# Editing a minibinder against a BlaI/MecI/CopY family regulator

Target, a bacterial transcriptional regulator: MTEKPKINELTRRERQIIEVIYRLGRATAVEVVDSLPGKPNNATIRTILGVLEEKGYLRHETVKGRYIYYPTIPLYQARRTALNHVLETFFKGSEASAVISILKKSDAKLTKEDVEMILELINKSRKEGR

Starting binder, 76 residues: HRKFSRREKLIILRAFFQFMREIKREFERRMRRIEEDDDDDDDDDDDFDAWLAYLFLEDVFEDFLKLLLDALFSDD

A model of the two together, with the target as the first chain:
């Protein structure tokens, strides 16, 4: 059973490394070092990569005798998780409520039916667009 | 089921961009709290998902903008 990762259990350097790996897609320790400011010591970065793998944030595969690290949650899934979290946080599980609040703040002269139509169109596009 | 005028579409888009700026500011506040001190009063954190949201926030905004534009400019 894999423990769910928690952000407050990560040091600043650990977060930087995960960010670098998401930007690169996947990376060797050398590529991570080259992408970090100050070009930190390679052995230190390899140790931290191992810790991140142990914590469940990264995985590796071996290619030509080298470890290539990649995130446990692939980029596609990470982006979808990010979208869903924004929707849950700022729409409170009700897209109608959130959009109504935004549109009341604007000068738009929209009826409730107009707002419901906009919400339905957005939801339809979201399902079709994946 | 009426079609929105060009002016109405622009007003809706402006409200959407204002909302996106508010979201960005909220996530910046959350990340600043985490960086300043692991604030135990902010105990609810199993916030890996929130960190991913912050990390990819502009990609999320672009995806949502595409959905909104498809909805507003679809003639179906």
């Amino acid at each position: 059973m894999t423990e769910k990762p928690k952000i407050n259990e990560l040091t600043r350097r650990e977060r930087q490394i995960i960010e670098v790996i998401y930007r690169l897609g996947r990376a060797t320790a050398v590529e991570v070092v080259d992408s970090l400011p100050g070009k930190p010591n390679n052995a230190t970065i390899r140790t931290i990569l191992g810790v991140l793998e142990e914590k469940g944030y990264l995985r590796h595969e071996t290619v030509k005798g080298r470890y290539i690290y990649y995130p446990t949650i692939p980029l596609y899934q990470a982006r979808r998780t990010a979208l869903n979290h924004v929707l849950e946080t700022f729409f409170k599980g009700s897209e109608a409520s959130a959009v109504i609040s935004i549109l009341k703040k604007s000068d738009a002269k929209l009826t409730k039916e107009d707002v419901e139509m906009i919400l339905e169109l957005i939801n339809k596009s979201r399902k079709e667009g994946r | 089921h009426r079609k929105f005028s060009r002016r109405e579409k622009l007003i809706i888009l402006r409200a959407f961009f204002q909302f996106m700026r508010e979201i960005k500011r909220e996530f910046e506040r959350r990340m600043r709290r985490i960086e300043e001190d692991d604030d135990d009063d902010d105990d609810d954190d199993d916030d890996f998902d929130a960190w991913l949201a912050y990390l990819f926030l502009e990609d999320v905004f672009e995806d949502f903008l595409k959905l909104l534009l498809d909805a507003l400019f679809s003639d179906d």

The site is largely helical. Initially, binder helix 1 lies against target Phe90, Ile102 and Leu103, while helix 2 runs from target Ile7 and Tyr22, past Arg79 and His85, to Ile122.

Every structure here, and every verdict on binding, comes from computation rather than measurement. Each mutant edits the current lead, the best binder so far, and is compared with it.

## E22D/L55H/L68N

How does E22D/L55H/L68N affect complex formation?

Result: It is predicted to be disfavoured. In the starting helix 2, Leu55 rests against target Glu19 and Leu68 against target Ile122, while helix 1's Glu22 grazes target Lys105. The mutant cannot be placed reliably. Making both leucines polar may remove useful nonpolar contact.

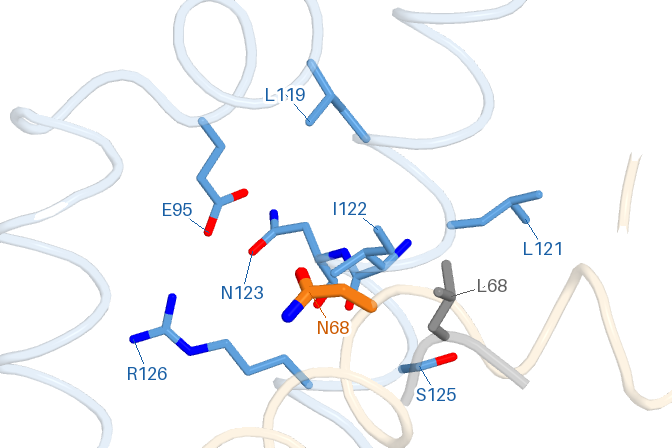
L68N, overlaid on the earlier pose near target Leu121 and Ile122, with the old side chain gray, the new orange and target residues blue. Only one of the repeated predictions is pictured each time, with dashes for its possible hydrogen bonds; the text counts only contacts that most of the models share.

## F4R/V60F/F64L

What does F4R/V60F/F64L do to the interaction?

Result: The modelled interaction loosens, leaving no dependable pose. Binder loop residue Phe4 had met target Leu110 and Ile118; helix 2's Val60 and Phe64 had met target Leu83 and Leu87, respectively. Charge at 4 or bulk at 60 may suit these hydrophobic surfaces poorly.

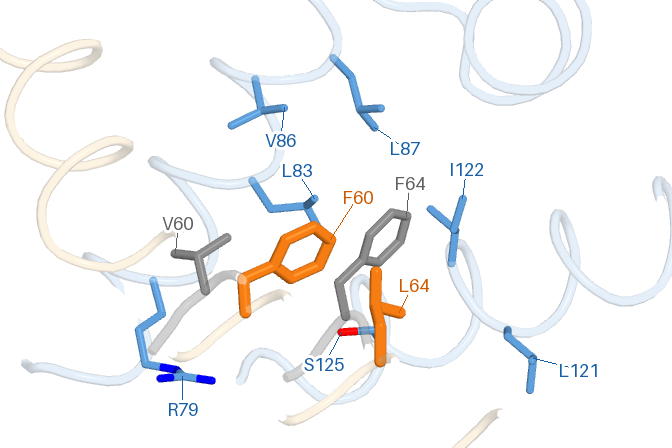
V60F and F64L near target Leu83, Val86 and Leu87.

## F19E

Is F19E better, worse or a tie?

Result: Better, by prediction, and it becomes the current lead. In helix 1, Phe19 touched target Phe90 and Ile102; glutamate keeps Ile102 and reaches Lys105, whose positive charge plausibly suits it. The pose also shifts, bringing binder Phe16 against target Val99, Ile102 and Leu103.

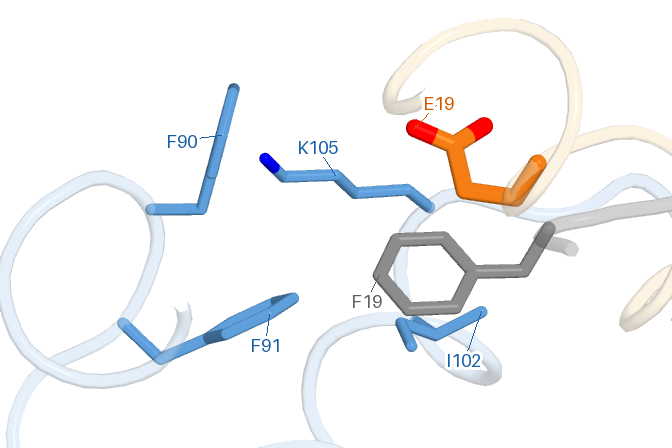
F19E with target Phe90, Phe91, Ile102 and Lys105.

## D49N

What impact does D49N have on binding?

Result: Negligible, the prediction suggests, so it is not kept. Both side chains at this helix 2 position touch target Thr81 and His85. The negative charge appears dispensable.

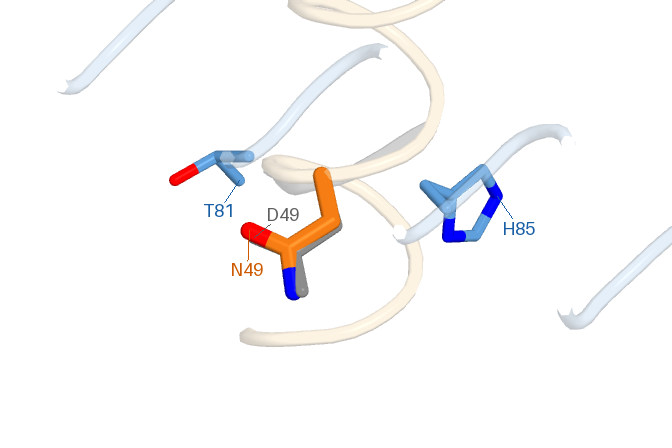
D49N beside target Thr81 and His85.

## L67M

How does predicted affinity change with L67M?

Result: It holds steady, and Leu67 stays. In helix 2, methionine retains target Glu95 and Arg126 but gives up Val99 and Ile122. A new salt bridge between binder Glu35 and target Arg12 may compensate.

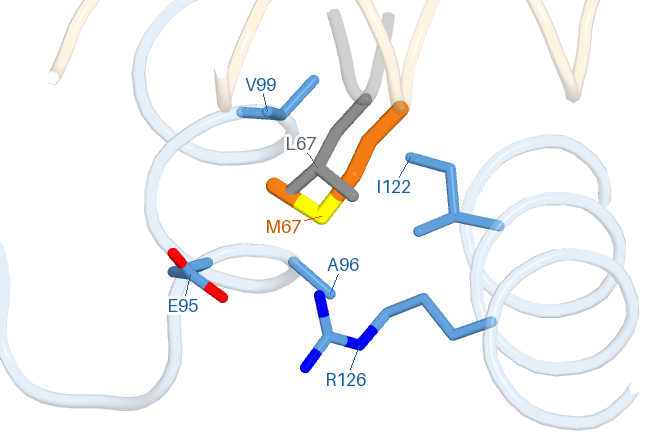
L67M among target Glu95, Val99, Ile122 and Arg126.

## I23A/D59F/F64Y

Is binding impaired by I23A/D59F/F64Y?

Result: Yes, severely in the prediction, with no trustworthy pose. Binder Ile23 had contacted target Phe90 and Phe91, Asp59 had paired with target Arg79, and Phe64 had nestled among target Leu83, Leu87 and Val99. Lost hydrophobic bulk, a lost salt bridge and a buried hydroxyl could each contribute.

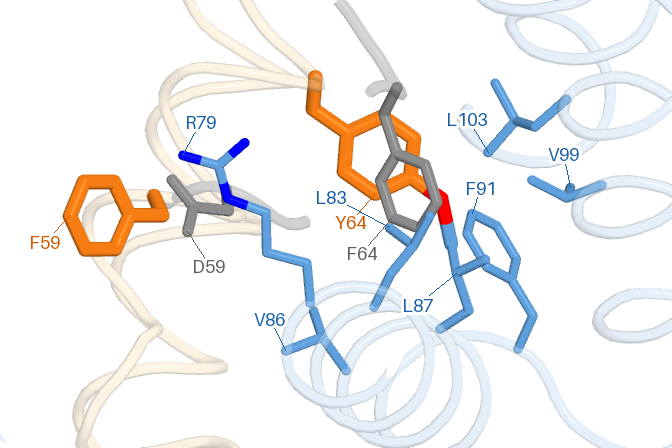
F64Y and D59F near target Arg79, Leu83 and Leu87.

## D45E/W51Y/F64L

How does D45E/W51Y/F64L affect complex formation?

Result: It is predicted to be favoured, and these helix 2 edits enter the current lead. Tyr51 keeps tryptophan's contacts with target Ile7 and Arg15, loses Ile18, and hydrogen-bonds to Arg15's backbone. Residue 45 grazes target Ile7 instead of Lys4. Of phenylalanine's broad contacts, Leu64 retains only target Leu83. The hydrogen bond may help, though no edit is isolated. F64L appeared earlier in a weaker mutant, so context evidently matters.

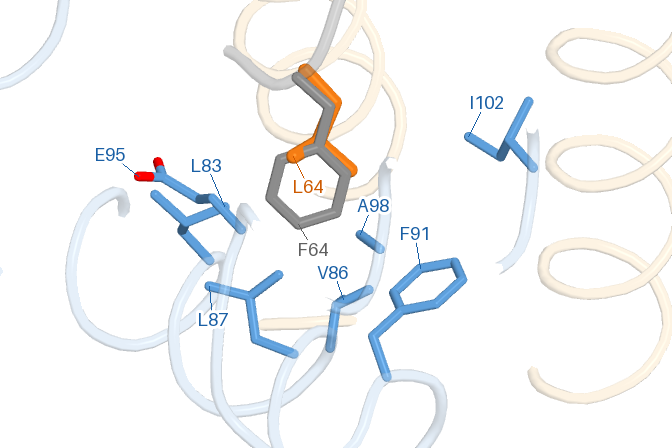
F64L near target Leu83, Val86 and Leu87.

## I11V

What does I11V do to the interaction?

Result: Nothing notable; the modelled interaction holds, and Ile11 stays. In helix 1, valine still reaches target Ser106, Asp107 and Ala108, so isoleucine's extra carbon seems unnecessary.

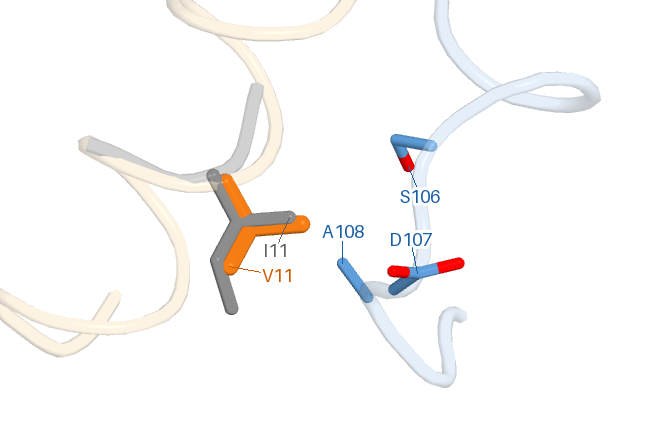
I11V beside target Ser106, Asp107 and Ala108.

## A71V

Is A71V better, worse or a tie?

Result: Better, as computed, and it joins the current lead. Late in helix 2, alanine touched target Ile122; valine also reaches Ile118. Its branched side chain probably fills this hydrophobic patch more fully, although binder Phe4 loses target Met117 and Ile118.

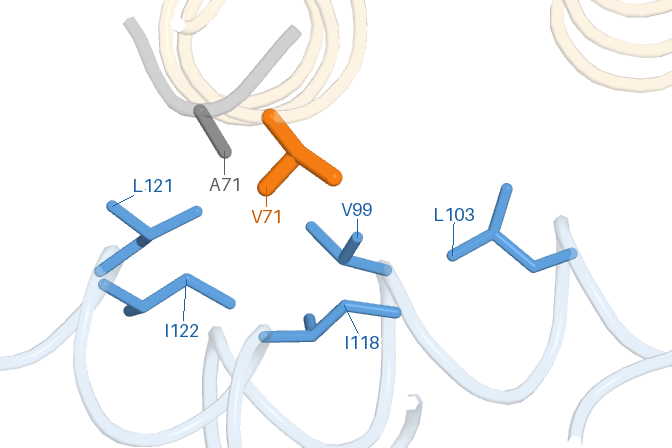
A71V near target Ile118 and Ile122.

## E26I/R30K/L64Q

What impact does E26I/R30K/L64Q have on binding?

Result: Strongly negative, by prediction. In helix 1, residue 26 keeps target Phe90, and residue 30 trades a glancing contact with target Thr89 for one with His85. Gln64 settles against target Leu83, bringing a polar amide into the hydrophobic surroundings that leucine skimmed, a possible cause. The pose shifts, and binder Arg2 loses its salt bridge to target Asp114.

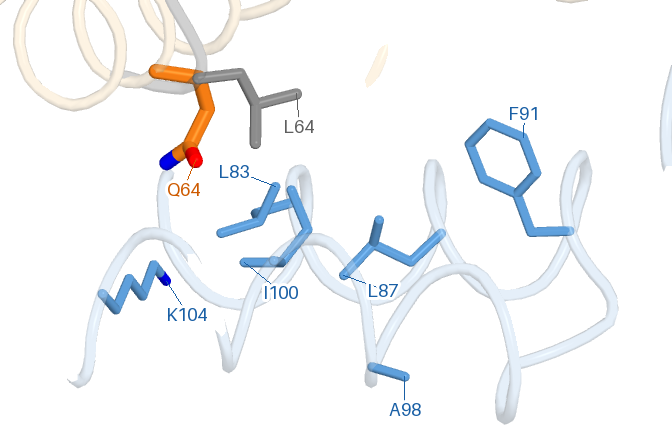
L64Q near target Leu83, Leu87 and Phe91.

## F27L/D37R/F56M

How does predicted affinity change with F27L/D37R/F56M?

Result: It rises, and all three edits are carried forward. In helix 2, Met56 keeps phenylalanine's contacts with target Tyr22, Leu75, Ala78 and Arg79 and adds Ala82, perhaps because a flexible chain fits better. Helix 1's Leu27 retains target Phe90 but loses His85 and Val86, while loop residue Arg37 newly brushes target Asn8. Binder Tyr51 loses its hydrogen bond to target Arg15. The credit cannot be divided.

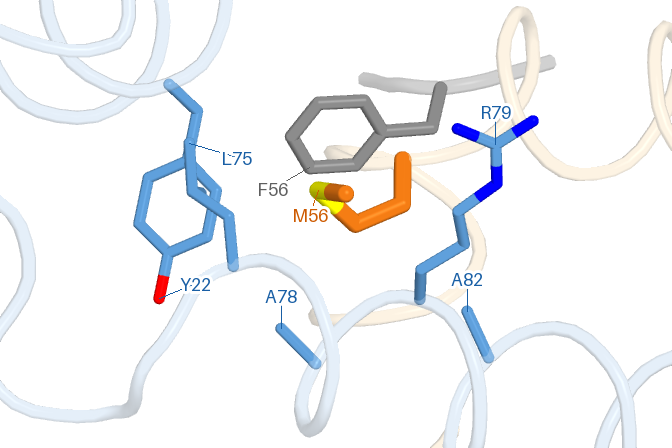
F56M among target Tyr22, Leu75, Ala78, Arg79 and Ala82.

## D46E/M56F/D63E

Is binding impaired by D46E/M56F/D63E?

Result: Yes, it is predicted to weaken. In helix 2, restoring Phe56 forfeits target Ala82. Asp63 had a salt bridge to target Arg79, whereas the longer Glu63 lies near target Glu95, a like charge. Either could cost binding. Residue 46 only skims target His85 in both forms.

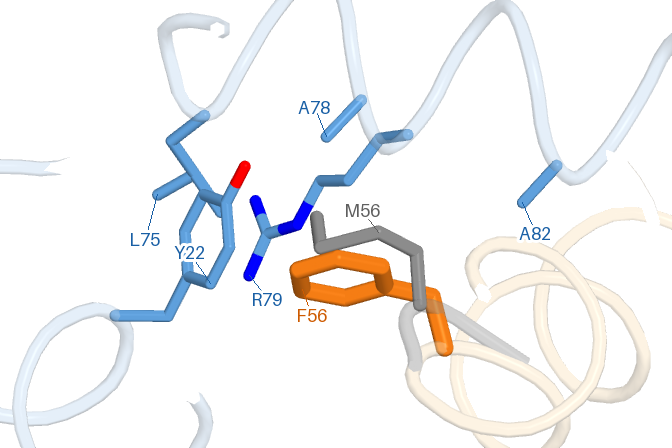
M56F among target Tyr22, Leu75, Ala78, Arg79 and Ala82.

## M56H

How does M56H affect complex formation?

Result: It is predicted to be disfavoured, so Met56 stays. Histidine keeps target Tyr22, Ala78 and Arg79 but loses Leu75 and Ala82. This lone edit suggests that a flexible nonpolar chain suits the pocket better than a polar ring.

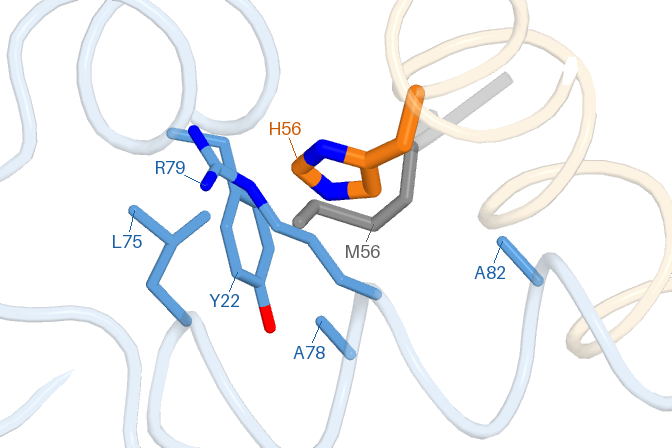
M56H among target Tyr22, Leu75, Ala78, Arg79 and Ala82.

## A15P/A50V/L67A

What does A15P/A50V/L67A do to the interaction?

Result: The modelled interaction loosens. Binder Ala67 loses target Ile122 and scarcely reaches Glu95 and Val99, perhaps being too short where leucine and methionine both serve. Val50 makes less contact with target His85 than alanine did. Pro15 still meets target Ser106, but proline may strain helix 1.

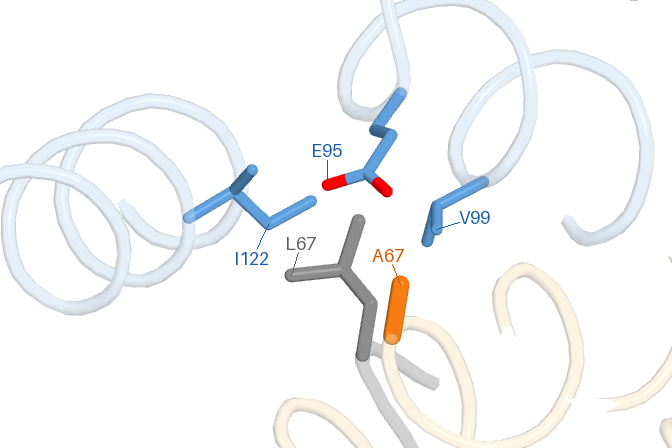
L67A near target Glu95, Val99 and Ile122.

## D44P/A50T/L57F

Is D44P/A50T/L57F better, worse or a tie?

Result: A predicted tie, leaving the current lead unchanged. In helix 2, Thr50 hydrogen-bonds to target His85, which alanine simply touched. Pro44 and Phe57 lose faint contacts with target Lys4 and Val86, respectively. Small gains and losses may cancel.

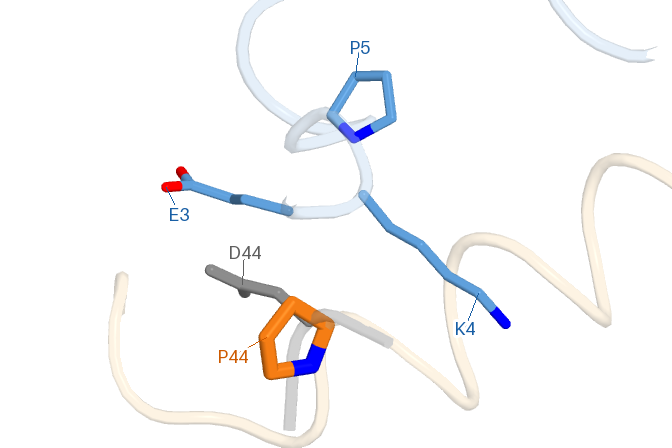
D44P near target Glu3, Lys4 and Pro5.

## D49H/A50L/L55M

What impact does D49H/A50L/L55M have on binding?

Result: Negative, according to the prediction. Binder Met55 keeps target Glu19 and Tyr22 but loses leucine's contact with Ile18. Leu50 only grazes target His85, suggesting that extra bulk adds little there. His49 keeps target His85 and adds Thr81. No single cause is established.

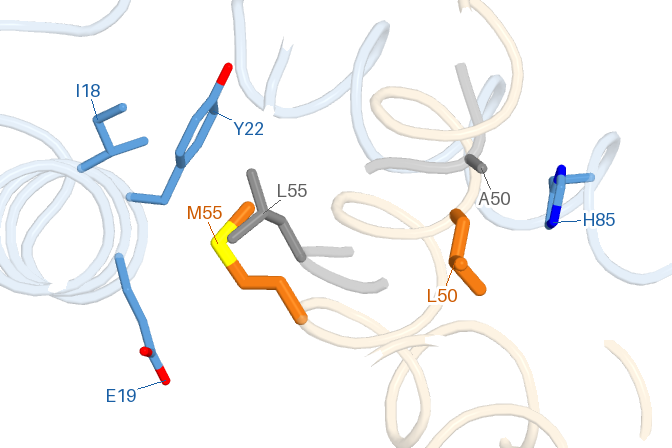
L55M and A50L with target Ile18, Glu19, Tyr22 and His85.

## E19G/R30W/L72N

How does predicted affinity change with E19G/R30W/L72N?

Result: It falls sharply. Binder Glu19 had touched target Phe91 and formed a salt bridge with Lys105; glycine loses both and may destabilize helix 1. Binder Trp30 loses a faint contact with target His85, and residue 72 brushes target Leu121 instead of Leu103. Losing the glutamate is a plausible cause, given its earlier benefit, but is not isolated here.

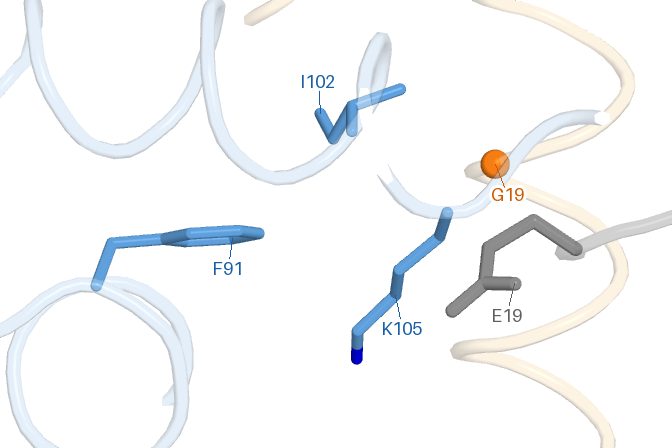
E19G near target Phe91, Ile102 and Lys105.

## The final design

The best design carries F19E/F27L/D37R/D45E/W51Y/F56M/F64L/A71V. Its predicted binding is far better than the start's, and its interface is modelled with confidence.

Final sequence: HRKFSRREKLIILRAFFQEMREIKRELERRMRRIEERDDDDDDDEDDFDAYLAYLMLEDVFEDLLKLLLDVLFSDD

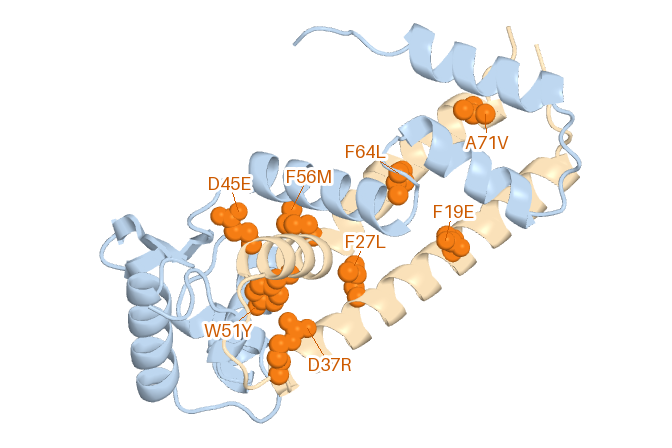
The final complex, with the target pale blue, the binder pale orange and side chains that differ from the start as orange spheres.

## What this target wants

The predictions favour hydrophobic contact along binder helix 2, flanked by complementary charges. Single edits give the clearest support: glutamate at binder position 19, facing target Lys105; valine at 71, against target Ile118 and Ile122; and methionine over histidine at 56, between target Tyr22 and Ala82.

Combined edits more tentatively favour keeping binder Ile23 against target Phe90 and Phe91, Tyr51 and Leu55 around target Ile18, Val60 and Leu64 against target Leu83, and Asp59 and Asp63 paired with target Arg79. Binder position 11 tolerates valine, 49 asparagine and 67 methionine.

The changes to avoid, mostly inferred from combined edits, are polar groups at binder 56 or 64, very small residues at 19, 23 or 67, larger hydrophobic residues at 50, and an acidic side chain reaching toward target Glu95.